The starting design is a nanobody that sits against a largely helical face of its target, the KEOPS complex Pcc1-like subunit from Candidatus Thermoplasmatota. All structures and binding effects here are computed estimates that experiments would have to confirm.

Target: MTVTATLRLEYASPDEAERIARTLAPDNQGYIQVTVSGNVILATATASTAGSLRHTLDDFLACLSLAERTGEVLK

Starting nanobody: QVKLQESGGGLVQPGGSLRLSCASSVPISSIDAMGWYRQAPGKQRELVAGISSYGRIFYADSVKGRFTISRDDAKNTVFLQMNSLTTEDTAVYYCNAVRREGSTYEPYWGQGTQVTVSS

Residues are numbered sequentially along each chain, not by an antibody scheme. The binder uses its framework as well as its three binding loops, CDR1 to CDR3. Its A33, Y37, F58 and V98 gather around the target's L66, and its Y105 lies along target L61, A62 and S65. Binder S52 hydrogen-bonds to target D59, while binder R100 and D61 form salt bridges with target D58 and R22, respectively.

## Mutant 1

What happens with G to P at position 50, F to Y at 58 and Y to D at 105? The combination is computed to be strongly unfavorable, with no reliable bound pose. Aspartate probably cannot replace the ring that Y105 lays against the target helix, and proline may strain CDR2, but the effects cannot be separated.

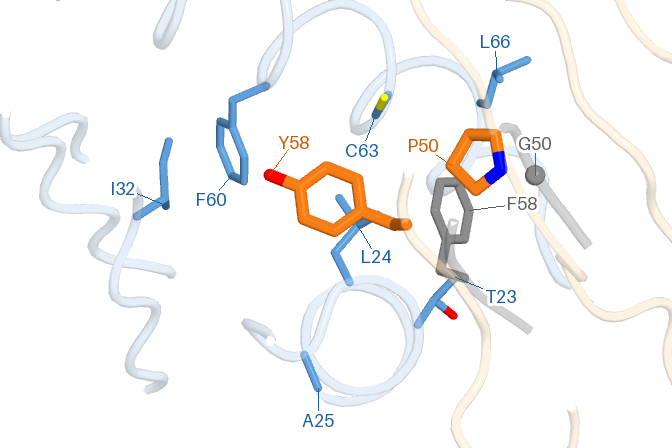
Binder F to Y at 58 and G to P at 50 near target T23, L24, C63 and L66, with old side chains gray, new ones orange and target residues blue. Here and below, any dashes link polar atoms that lie close in one sampled model; the text follows the consensus of the predictions, so the two can differ.

## Mutant 2

How about D to E at position 32, S to Q at 52 and Y to E at 105? This set is computed to be highly unfavorable, and the binder's placement becomes uncertain. It replaces both the serine that bonds to target D59 and the ring at 105, plausibly disturbing polar and hydrophobic contacts together.

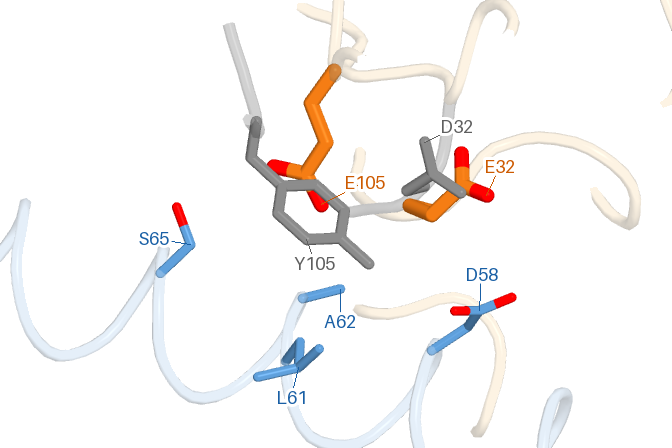
Binder Y to E at 105 and D to E at 32, with target D58, L61, A62 and S65.

## Mutant 3

What comes of A to I at position 33, G to P at 35 and Y to F at 105? Together they are computed to be very unfavorable, leaving no trustworthy pose. Binder A33 and G35 are tiny residues near target L66, so crowding or backbone strain could outweigh keeping a ring at 105.

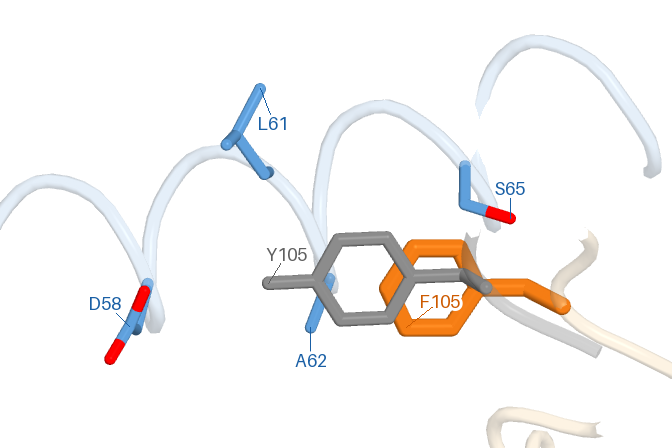
Binder Y to F at 105, beside target D58, L61, A62 and S65.

## Mutant 4

What does F to I at position 58 do alone? It is computed to be favorable, making this the best design so far. In CDR2, isoleucine keeps the packing against target T23, L24 and C63 but gives up L66, suggesting that this hydrophobic patch needs no ring.

The framework contacts shift too. Binder K64 gains a hydrogen bond to the backbone of target R22, and binder W109 meets target R69, while binder Q44 and R45 lose contacts with target G71 and E72.

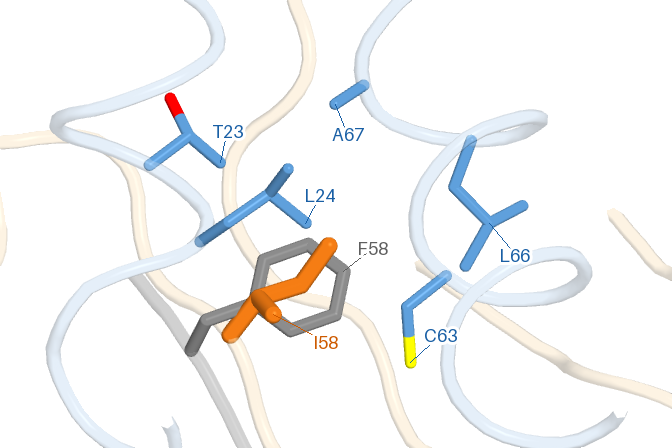
Binder F to I at 58, among target T23, L24, C63, L66 and A67.

## Mutant 5

With I58 carried forward, what follows from G to I at position 35, I to L at 58 and R to N at 100? The result is computed to be strongly unfavorable. No dependable pose emerges, perhaps because neutral asparagine cannot keep CDR3's salt bridge to target D58, or because position 35 lacks room for isoleucine.

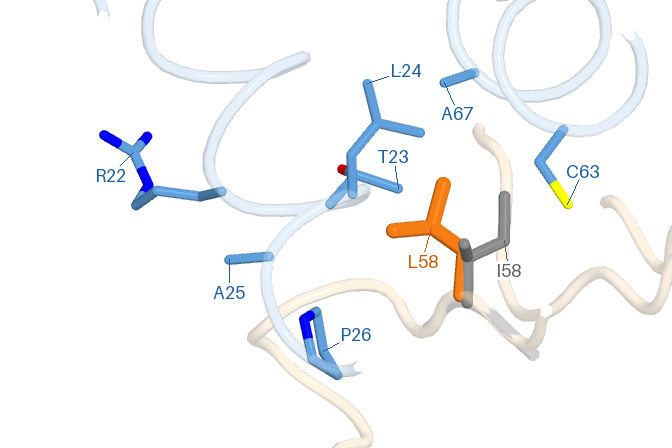
Binder I to L at 58, overlaid on the earlier pose near target T23, L24 and C63.

## Mutant 6

How does the binder take S to E at position 52, Y to F at 59, Y to M at 105 and P to M at 107? These edits are computed to be highly unfavorable, and its position is unresolved. Flexible methionines may poorly replace the rigid CDR3 residues that meet target R69, and glutamate seems ill suited to serine's bond with target D59.

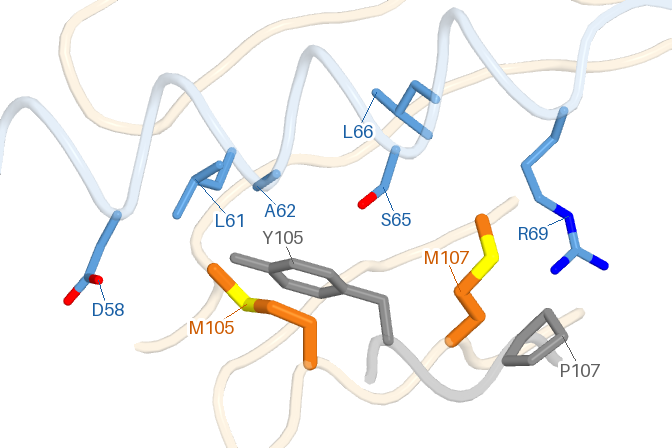
Binder Y to M at 105 and P to M at 107, with target L61, A62, S65 and R69.

## Mutant 7

Does Y to L at position 54 make a difference? It is computed to be roughly neutral and is not kept. Leucine rests against target H55 and D59 just as tyrosine does, so the ring at this CDR2 position appears dispensable.

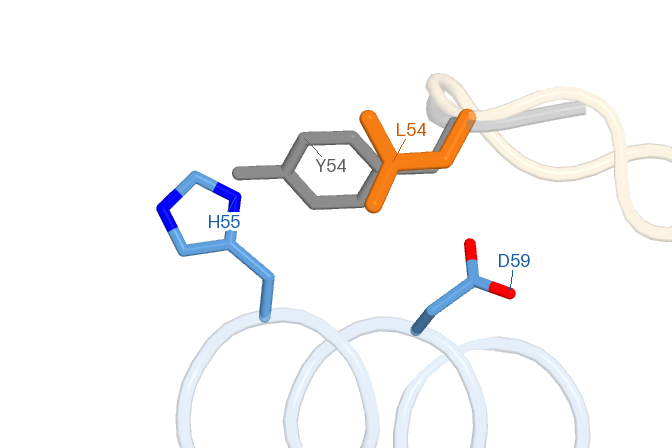
Binder Y to L at 54, next to target H55 and D59.

## Mutant 8

What about D to I at position 32, G to L at 35, S to E at 52 and Y to F at 105? The mutant is computed to be very unfavorable and lacks a convincing pose. Two earlier suspects return: added bulk at 35, near target L66, and the loss of the serine that partners target D59.

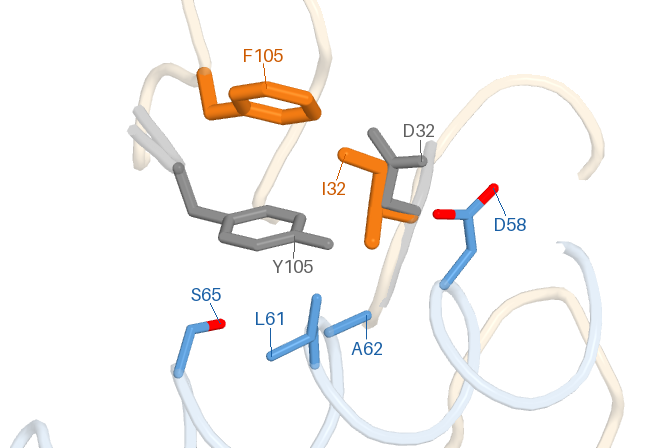
Binder Y to F at 105 and D to I at 32, overlaid on the earlier pose beside target D58, L61, A62 and S65.

## Mutant 9

Where do Y to L at position 54, V to A at 98 and Y to F at 105 lead? The trio is computed to be favorable and becomes the best design so far. Binder F105 still covers target L61, A62 and S65 and keeps its backbone hydrogen bond to target R69, so tyrosine's bond to the target's A62 backbone seems expendable.

Binder L54 adds a backbone hydrogen bond to target D59, while the smaller A98 only grazes target S65 and L66. Framework residues Q44 and W109 regain contact with target G71 and L74. The binder may be settling differently, but no single edit can take the credit.

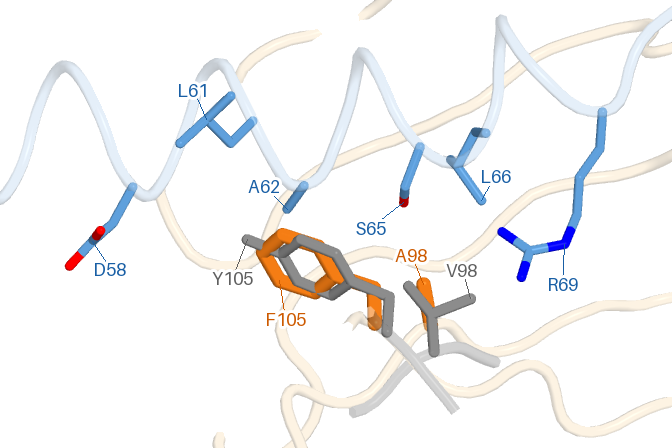
Binder Y to F at 105 and V to A at 98, with target L61, A62, S65, L66 and R69.

## Mutant 10

Building on that, what do I to Y at position 58, N to W at 96 and F to W at 105 bring? They are computed to be strongly unfavorable, with no clear binding arrangement. Each enlarges a side chain at the target's helical face, so overcrowding is a reasonable guess.

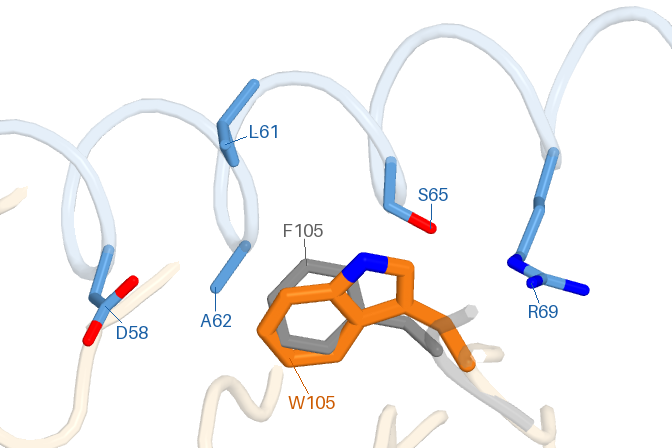
Binder F to W at 105, near target L61, A62, S65 and R69.

## Mutant 11

How do D to K at position 32, A to F at 33, S to E at 52 and F to L at 105 fare? Their joint effect is computed to be highly unfavorable, and the pose is unreliable. Phenylalanine may not fit where CDR1's alanine meets target A62 and L66, and the binder also gives up S52 and its ring at 105.

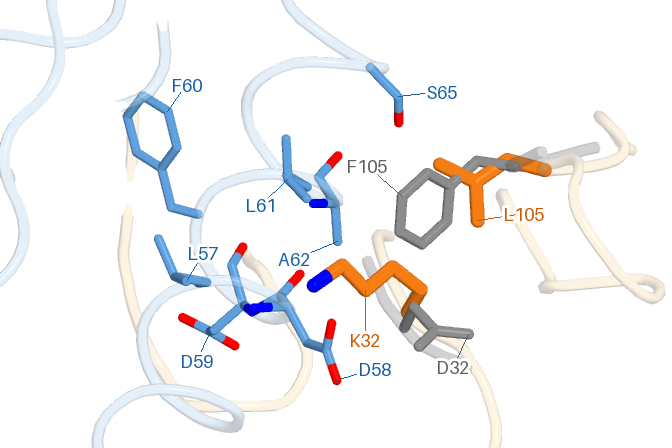
Binder F to L at 105 and D to K at 32, overlaid on the earlier pose near target D58, L61, A62 and S65.

## Mutant 12

What results from L to W at position 54, I to G at 57, I to W at 58 and A to E at 98? This combination is computed to be very unfavorable, without a credible pose. The tryptophans may crowd CDR2, while glutamate would bring a charge close to the target's hydrophobic L66.

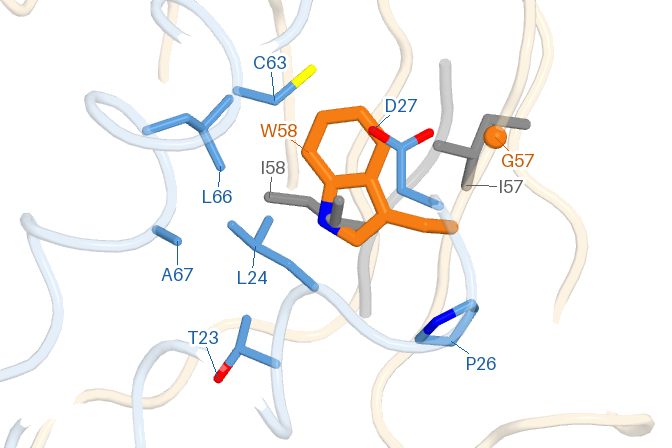
Binder I to W at 58 and I to G at 57, with target T23, L24, P26 and C63.

## Mutant 13

What if CDR2 takes I to T at position 51, L to I at 54, R to V at 56 and I to L at 57? The change is computed to be strongly unfavorable, and the binder cannot be placed with confidence. In the best design so far, R56 touches target C63 and forms a salt bridge with target D59. Valine cannot supply that charge, which may contribute.

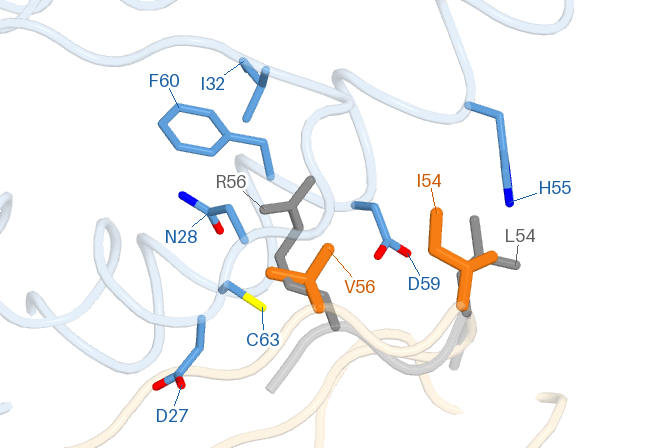
Binder R to V at 56 and L to I at 54, near target D27, H55, D59 and C63.

## Mutant 14

What is the effect of G to H at position 55? It is computed to be about neutral, so the best design so far stands. Neither residue makes lasting contact with the target from this spot in CDR2, which probably explains the tolerance.

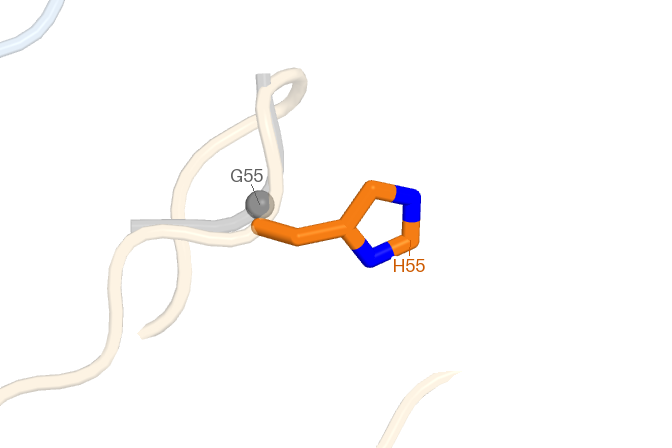
Binder G to H at 55, with no target residue close enough to draw.

## Mutant 15

How do G to S at position 50, L to I at 54 and Y to F at 59 turn out? Modest as they look, they are computed to be highly unfavorable, leaving the pose in doubt. Beforehand, binder L54 meets target H55 and D59, while binder G50 and Y59 merely brush the target. Those contacts do not explain so large a drop.

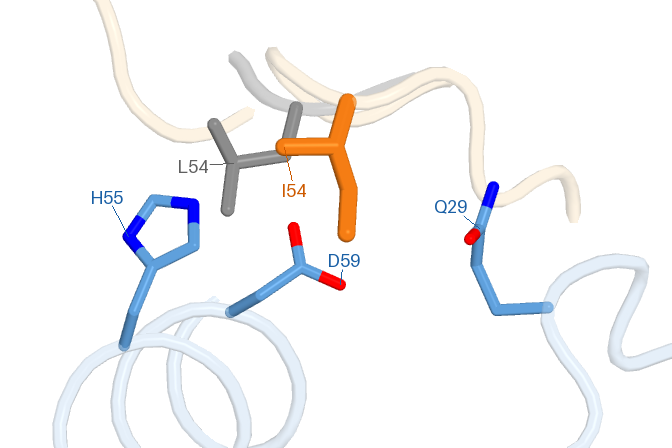
Binder L to I at 54, beside target Q29, H55 and D59.

## Mutant 16

Does T to G at position 104 matter? The edit is computed to be essentially neutral and is left behind. This CDR3 position has no persistent target contact before or after, and losing the contact between binder R45 and target L74 appears to cost little.

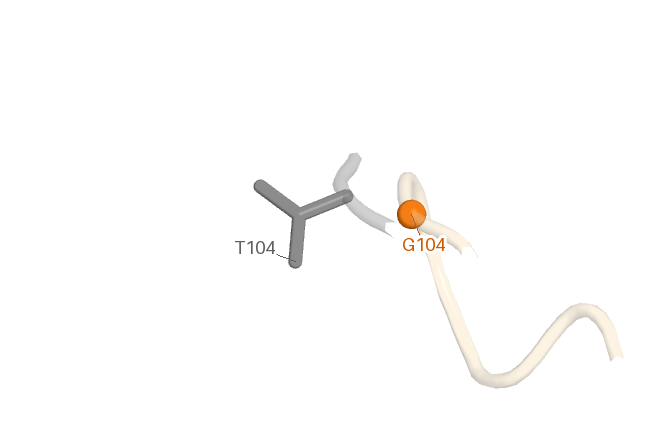
Binder T to G at 104, with no target residue near enough to show.

## Mutant 17

What happens with S to D at position 52, S to G at 53, I to V at 58 and N to T at 96? The set is computed to be very unfavorable, and no firm pose is found. Aspartate is an unlikely substitute for serine opposite target D59, and valine may underfill the patch at target L24 and C63.

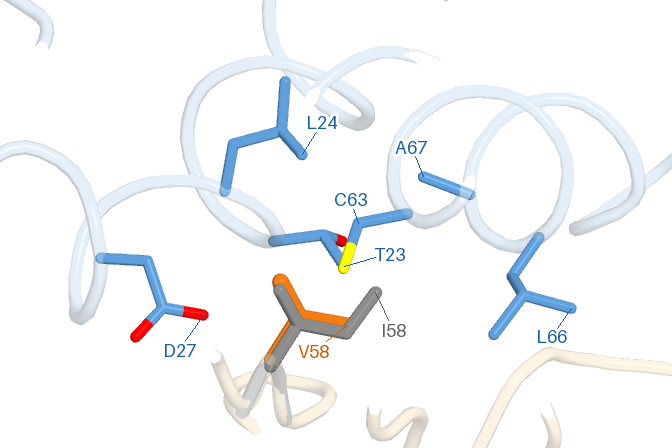
Binder I to V at 58, overlaid on the earlier pose near target T23, L24 and C63.

## Mutant 18

What comes of S to T at position 29, S to K at 53, G to H at 55 and I to T at 57? The group is computed to be favorable, and all four edits are kept. Where binder I57 only skims target P26, T57 hydrogen-bonds through its backbone to target D27.

Binder K53, like the serine before it, hardly reaches target D59, though its charge may suit that acidic area. Binder T29 and H55 make no lasting contact. The new bond is a plausible cause, but its effect is not isolated.

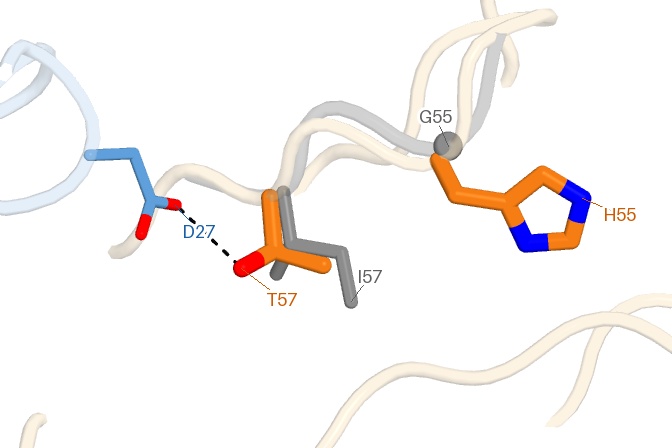
Binder I to T at 57 and G to H at 55, with target D27.

## What this target wants

Mutant 18 is the overall best, and is computed to be far more favorable than the start. It adds T29, K53, H55 and T57 to the earlier I58, L54, A98 and F105, and its interface is modelled with confidence.

Final nanobody: QVKLQESGGGLVQPGGSLRLSCASSVPITSIDAMGWYRQAPGKQRELVAGISKLHRTIYADSVKGRFTISRDDAKNTVFLQMNSLTTEDTAVYYCNAARREGSTFEPYWGQGTQVTVSS

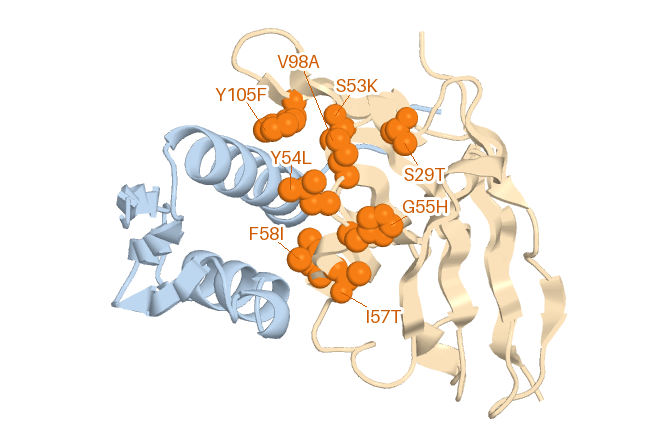
The whole final complex, with the target pale blue, the binder pale orange and side chains that differ from the start as orange spheres.

The predictions favor moderately sized hydrophobic side chains against the target's helices. The clearest case is isoleucine at binder position 58, against target T23, L24 and C63. At 105, phenylalanine or tyrosine covers target L61, A62 and S65. Binder A33, Y37 and L47 surround target L66, and binder P107 and W109 rest on target R69.

Around that core, the favored design answers the target's acids with hydrogen bonds and positive charge. Binder S52, R56 and the L54 backbone engage target D59, binder R100 pairs with target D58, and binder R56 and T57 reach target D27. The target's basic R22 takes an acidic partner, binder D61.

The predictions argue against replacing S52, removing either of those arginines, adding bulk at 33, 35 or 50, or putting an acid at 105. These cautions all come from mutants with several edits, so each remains an inference. Positions 55 and 104, which make no sustained contact, look more open to change.